# Tuning a nanobody against a glycerophosphoryl diester phosphodiesterase

The target is a glycerophosphoryl diester phosphodiesterase from Jiangellaceae: MTLTGGPPVLFAHRGAMAREPENTLPSFELALRLGATGLESDAWVSADGVVVLDHDGVVGPRFRRRPISAVPRAELPAHVPSLEELYAACGTDFELSLDVKDPAAFGPVVSVVRAAGVPPRTWLCHPSLSVVSRWREEAGDVRLVDSTRVSRLQDGVRGRARTLAARGIDAVNFHWQDWTPIYVDLFHEAGVHAFGWDAQTPKVLDRLLATGVDAVYGNHVDRLVAAAARLN

The starting nanobody, numbered sequentially along its chain, is: EVQLVESGGGVVQPGRSLRLSCAASGFLIAFYGMSWVRQAPGKGLEWIGDIWIGGDTNYNPSLKSLVTISRDDSTNTLYLQMNSLRAEDTAIYYCAKIEDPKSGKYDLWGKGTLVTVSS

Modelled complex:
Amino acid sequence: MTLTGGPPVLFAHRGAMAREPENTLPSFELALRLGATGLESDAWVSADGVVVLDHDGVVGPRFRRRPISAVPRAELPAHVPSLEELYAACGTDFELSLDVKDPAAFGPVVSVVRAAGVPPRTWLCHPSLSVVSRWREEAGDVRLVDSTRVSRLQDGVRGRARTLAARGIDAVNFHWQDWTPIYVDLFHEAGVHAFGWDAQTPKVLDRLLATGVDAVYGNHVDRLVAAAARLN
Amino acid sequence: EVQLVESGGGVVQPGRSLRLSCAASGFLIAFYGMSWVRQAPGKGLEWIGDIWIGGDTNYNPSLKSLVTISRDDSTNTLYLQMNSLRAEDTAIYYCAKIEDPKSGKYDLWGKGTLVTVSS
């Protein structure tokens, strides 16, 4: 059972990337039409402060790649959407999970999310617990996610659950293989949401959802939706 | 050409320290997650740690007090400092570019450098 008792969130990894180019408005729009209840992407900030969505955070030809942080929004490739353009095209009736790989993007992301009126539906992820912990002071109602693996936990699963609760971090995010019902229960006892990633096949999705995770990430929106239907 | 080249390996006595280098070309390491991984003879891959944009690091709990990962953006070079070396640290050491935390993959690997800890 999920922490809130509601259905798990179905995060479309980089949109409907099995069918449309990843991290594009068509991919995000298709994901929602197919029944995804969340979208996932990677956030960067341009030289002129615009939050944009892209996997690598670099643009340009192979021998002259530039970081997005050094390029004004108007000079970025046309297919790279801004976060504002995502909300304009898709509305706000979905959960949003963002990997904030460049720490400079955090403030601008929070600002856009607040302006769109959706802080509690926004989940900001980073693979460093120290980074996510520092975000707590500035995030307000925006949700925070510790993205890691069980093998990387210095304090074990129970210890990590206590740490996340103590620091006000809203979720932990593990590879699907790391989840068991016992581990989900440990995080839920601490009031922490449990998210599972890389859930690509129907069998994996069925196993992962059966643990009671609050969200799953996958490339195949049809499989996410079908697995959620089977769960009930 | 896009590549990672490790250096600094060799034979070293137990208890000593060693610094490995990983020179990157064709991309800027400052803008990616980068990792050190090792493989002891007859064993699987063992994650040592990673370093992220802005300099934050994570380490394998079993190695945390023994290793330090750093990078030098001006030379586009990743480093692994290893202290108090033991025979069990004998391995091929690889640097790797992290593709995506949610994919669990590395999309570029170095060829590795051998470290032999021998008395």

None of these binders has been made or tested, so all structures and binding effects are predictions.

## 1. D56L

The D56L variant should bind far less avidly than its parent, the starting design. In CDR2, Asp56 forms a salt bridge with target Arg134, hydrogen-bonds to target Ser130 and rests against target Val131. Leucine can make neither polar interaction, which probably explains why the variant cannot be placed reliably on the target. Asp56 stays.

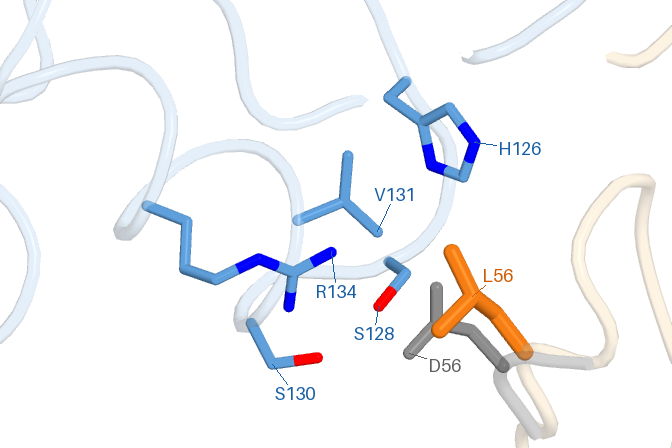
D56L is shown near target Ser130, Val131 and Arg134, with the old side chain gray, the new one orange and target residues blue. Each close-up shows one of several predicted models, with close polar atoms joined by dashes; the text goes by what most predictions agree on, which may be fewer bonds.

## 2. W52F

With W52F, predicted binding is improved. Phe52 in CDR2 keeps tryptophan's contacts with target His126 and Pro127 and adds Ser128, suggesting that a smaller ring fits this patch better. The gain comes despite losses in CDR3: Glu99 gives up a salt bridge to target Arg14 and a backbone hydrogen bond to target His55, and Asp100 loses its hydrogen bond to target His13. This variant becomes the parent.

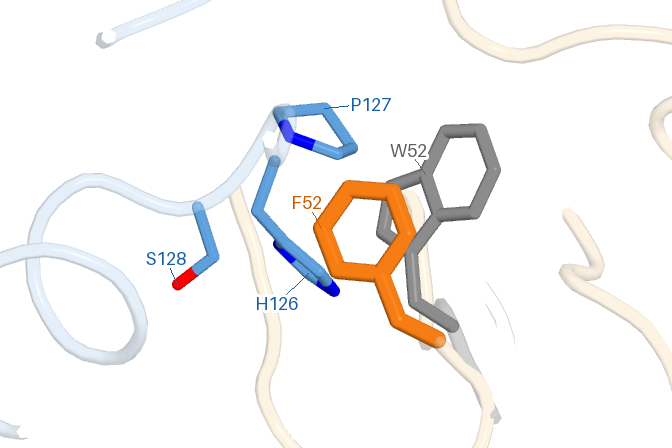
W52F is shown beside target His126, Pro127 and Ser128.

## 3. G54A

The expected effect of G54A is a large reduction in binding. Gly54 in CDR2 only grazes target Pro103, and the alanine variant has no dependable binding mode, so contacts do not explain the result. The loop may need glycine's small size or backbone freedom. Gly54 stays.

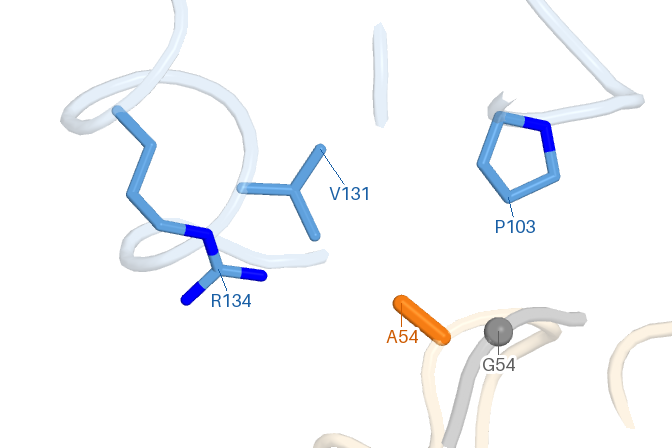
G54A is shown with target Pro103, Val131 and Arg134.

## 4. Y32T/E99F/S103Y

The Y32T/E99F/S103Y variant is predicted to perform on par with the parent. In CDR3, Phe99 turns a marginal contact with target His55 into packing and a backbone hydrogen bond. Tyr103 lies against target Trp197 and Asp198, where serine only brushes Trp197. In CDR1, however, Thr32 loses tyrosine's contact with target Val58. Gains and losses may cancel, and the parent is kept.

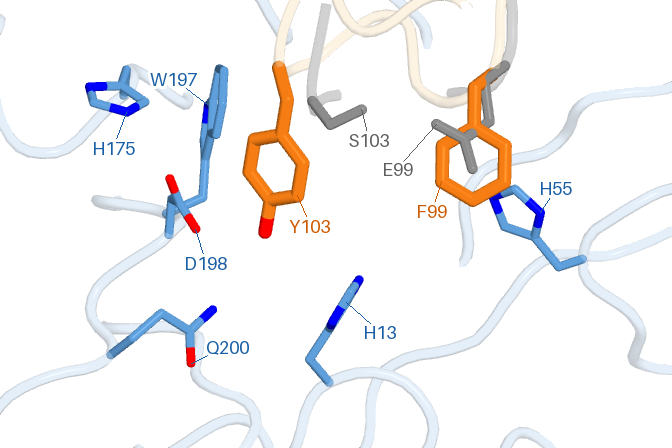
S103Y and E99F are shown with target His55, Trp197 and Asp198.

## 5. F52M/D56L/D100E/P101T

For F52M/D56L/D100E/P101T, predicted affinity declines steeply, and no convincing complex emerges. CDR2 loses the Phe52 ring and the Asp56 charge. In CDR3, the changes replace Asp100, which pairs with target Arg14, and Pro101, which touches target Lys101. D56L is very damaging alone and could account for the result, leaving the other three hard to judge. None is carried forward.

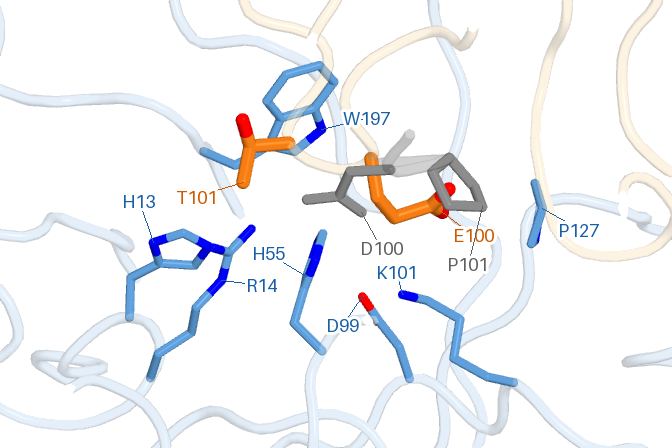
D100E and P101T are shown near target Arg14, His55, Asp99 and Lys101.

## 6. F31L

F31L moves predicted binding in neither direction. Leu31 in CDR1 keeps phenylalanine's contact with target Pro67 and also reaches target Val58. An aromatic ring seems unnecessary here, but the extra contact brings no clear benefit, so the parent keeps Phe31.

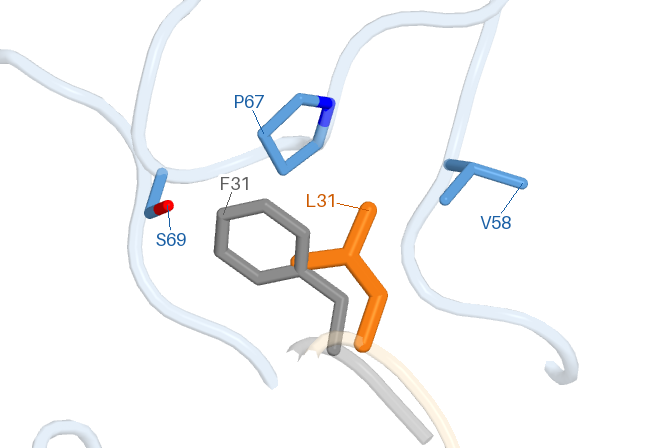
F31L is shown with target Val58, Pro67 and Ser69.

## 7. D50S/N58S/D100I

The D50S/N58S/D100I variant should bind much less avidly than the parent. In the parent's CDR2, Asp50 forms a salt bridge with target Arg152, and Asn58 hydrogen-bonds to the backbone of target Pro127. In CDR3, Asp100 pairs with target Arg14. The variant drops both charges, shortens residue 58 and finds no reliable placement. Lost polar interactions are a likely cause, though no single change can be blamed. The parent stands.

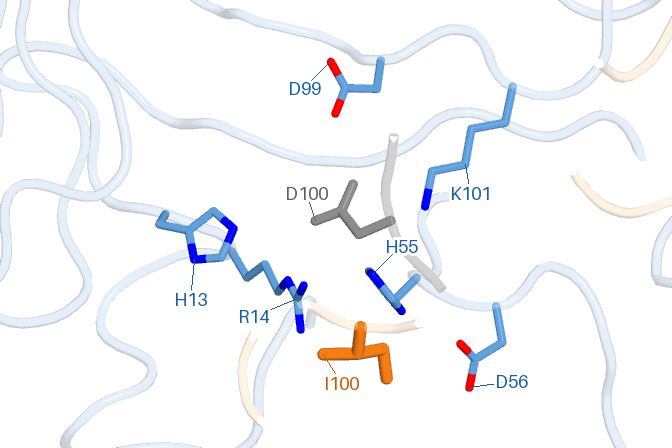
D100I is shown near target Arg14, His55 and Asp99, with the variant laid onto the parent's pose.

## 8. F52D

With F52D, predicted binding is severely impaired, and the binder's position becomes uncertain. The ring that covers target His126, Pro127 and Ser128 gives way to a short, charged side chain. Aspartate offers little packing surface and is probably costly to bury there. Phe52 stays.

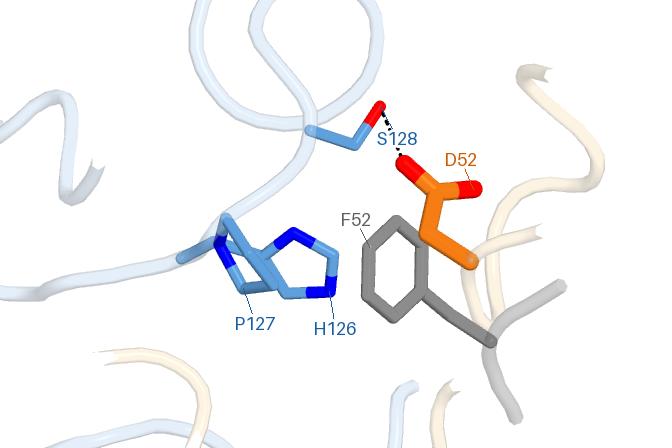
F52D is shown beside target His126, Pro127 and Ser128.

## 9. E99T

The computed effect of E99T on binding is neutral. Glu99 in CDR3, already without its salt bridge after W52F, only skims target His55 and Lys101. Thr99 likewise just brushes target His55. The position appears to contribute little, and the change is not kept.

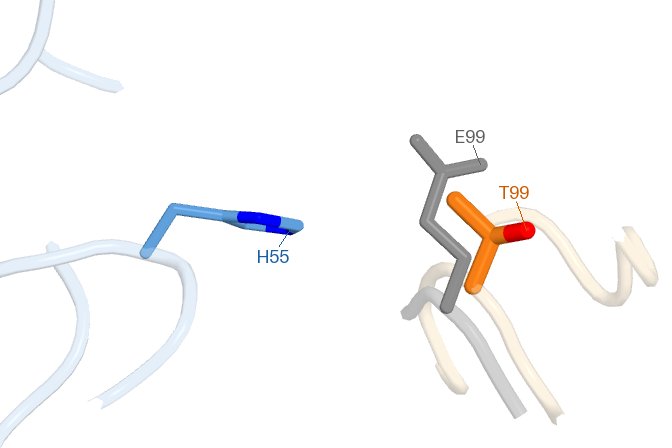
E99T is shown beside target His55.

## 10. K102I

The K102I variant is predicted to perform far better than the parent. Lys102 in CDR3 forms salt bridges with target Glu40 and Asp99 and touches target Trp197. Ile102 instead nestles against target Ser147, His175 and Trp197, and its backbone hydrogen-bonds to target Arg149.

Elsewhere, binder Asp100 trades its salt bridge with target Arg14 for packing and a hydrogen bond with target Trp197, and binder Asp56 gains a hydrogen bond to target Ser128. Charges must shed water to pair up, so the lost bridges may be worth less than the new hydrophobic fit. This variant becomes the parent.

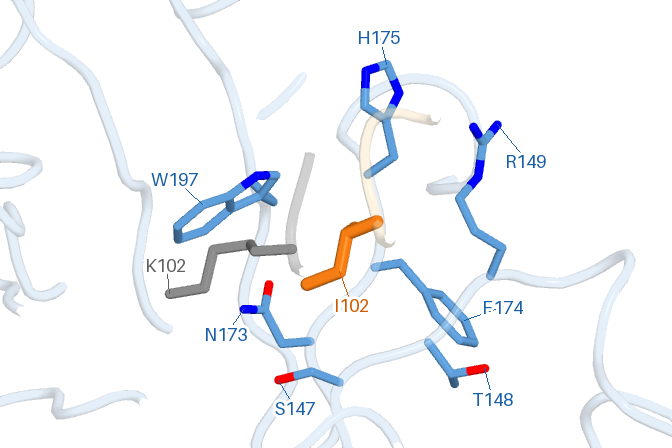
K102I is shown among target Ser147, Arg149, His175 and Trp197.

## 11. F31D/N58E/I98V

For F31D/N58E/I98V, predicted affinity improves. Glu58 in CDR2 leans on target Ser128 and hydrogen-bonds to the target backbone at Leu129 instead of Pro127. Binder Asp31 still touches target Pro67, while CDR3 residue 98 has no lasting target contact before or after.

Binder Tyr59 gains a backbone hydrogen bond to target Gln154, and binder Ile53 and Ile102 add contacts with target Asp102 and Thr148, respectively. Binder Asp56 and Asp100 lose their recent links to target Ser128 and Trp197. Glu58 is a plausible contributor, but its effect is not isolated. All three changes enter the parent.

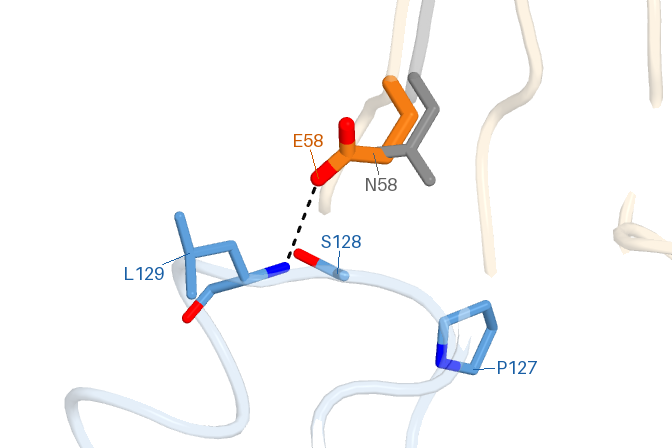
N58E is shown with target Pro127, Ser128 and Leu129.

## 12. L28T/A30K/Y32F/F52Y

L28T/A30K/Y32F/F52Y moves predicted binding upward. CDR1 residues 28 and 30 make no persistent target contact in either form. Binder Phe32 still meets target Val58, and binder Tyr52 still covers target His126, Pro127 and Ser128. The contacts therefore do not explain the gain. All four changes are carried forward.

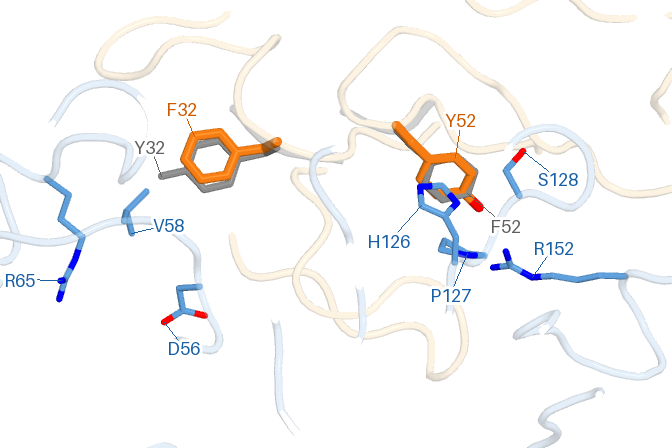
F52Y and Y32F are shown with target Val58, His126, Pro127 and Ser128.

## 13. D31F/Y59S/P101W/I102F

The D31F/Y59S/P101W/I102F variant should bind about as well as the parent. Binder residues 31 and 102 keep their partners, and Ser59 retains the backbone hydrogen bond to target Gln154. In CDR3, Pro101 touches only target Pro127, whereas Trp101 spreads over target Asp99 to Lys101 and Cys125 to Pro127. Binder Asp100 gains contact with target His55 and a salt bridge to target Lys101, while binder Ser103 leaves target Trp197. The broader contact brings no net predicted benefit, so the parent is kept.

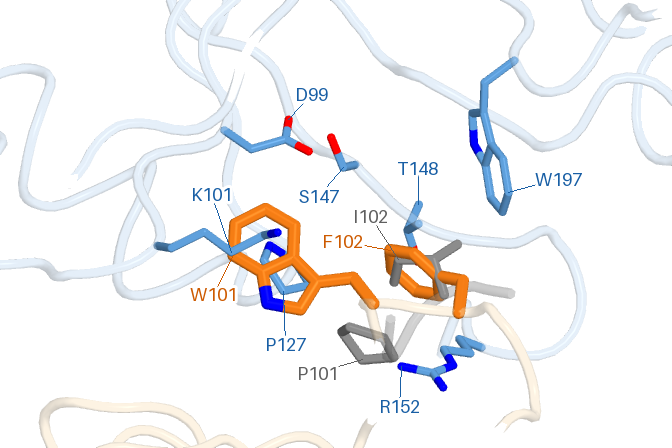
I102F and P101W are shown with target Lys101, Pro127, Arg152 and Trp197.

## 14. D31Q/Y52L/I53L/E58L

With D31Q/Y52L/I53L/E58L, predicted binding is greatly impaired, and the binder shifts on the target. Its residue 31 moves from target Pro67 to Trp44. In CDR2, Leu52 loses target His126, Leu53 abandons target Trp44, Asp102 and Pro103 for Lys101, and Leu58 contacts target Arg152 instead of hydrogen-bonding to target Leu129. Binder Tyr59 also loses its bond to target Gln154.

New links from binder Asp56 to target Ser128 and from binder Ile102 to target Asp99 do not compensate. A disrupted CDR2 fit is the likely cause, though the four changes cannot be separated. None is kept.

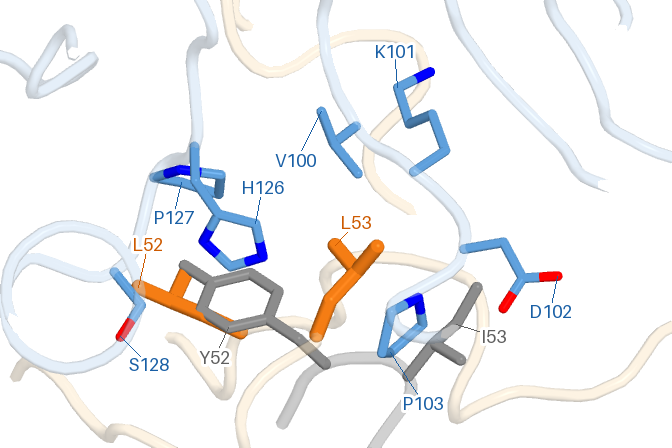
I53L and Y52L are shown near target Lys101, Pro103, His126 and Pro127.

## The resulting design

Variant 12 is the best overall and is predicted to bind far better than the start. It carries L28T/A30K/F31D/Y32F/W52Y/N58E/I98V/K102I.

Its sequence is: EVQLVESGGGVVQPGRSLRLSCAASGFTIKDFGMSWVRQAPGKGLEWIGDIYIGGDTEYNPSLKSLVTISRDDSTNTLYLQMNSLRAEDTAIYYCAKVEDPISGKYDLWGKGTLVTVSS

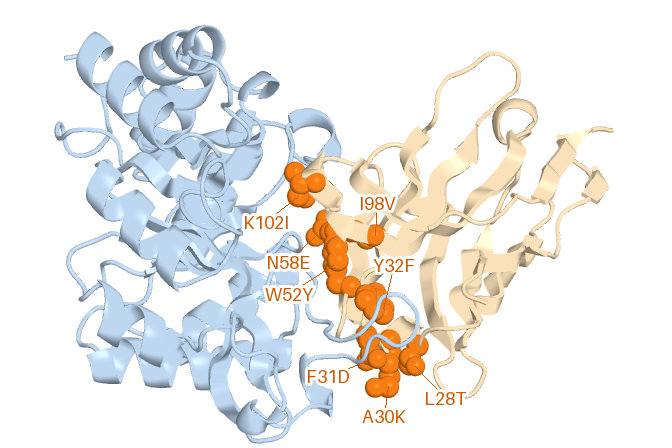
The final complex is shown with the target pale blue, the binder pale orange and side chains that differ from the start as orange spheres.

## What this target wants

The predictions favor an interface built on CDR2 and a hydrophobic residue at CDR3 position 102. There, isoleucine does much better than lysine against target Ser147 to Arg149 and Trp197, and phenylalanine appears tolerated.

In CDR2, they favor phenylalanine or tyrosine at 52 over target His126 to Ser128, glycine at 54, and aspartate at 56 facing target Ser130 and Arg134. With support only from combined changes, they also favor binder Asp50 paired with target Arg152, binder Ile53 against target Trp44 and Pro103, and a hydrogen-bonding side chain such as glutamate at 58. Framework Trp47 and Pro61 also rest against target Arg152 but are never varied.

Binder positions 31 and 99 appear permissive. The predictions argue against stripping CDR2 of its acidic groups, its ring at 52 or its glycine at 54, and against assuming that extra contacts or salt bridges mean tighter binding.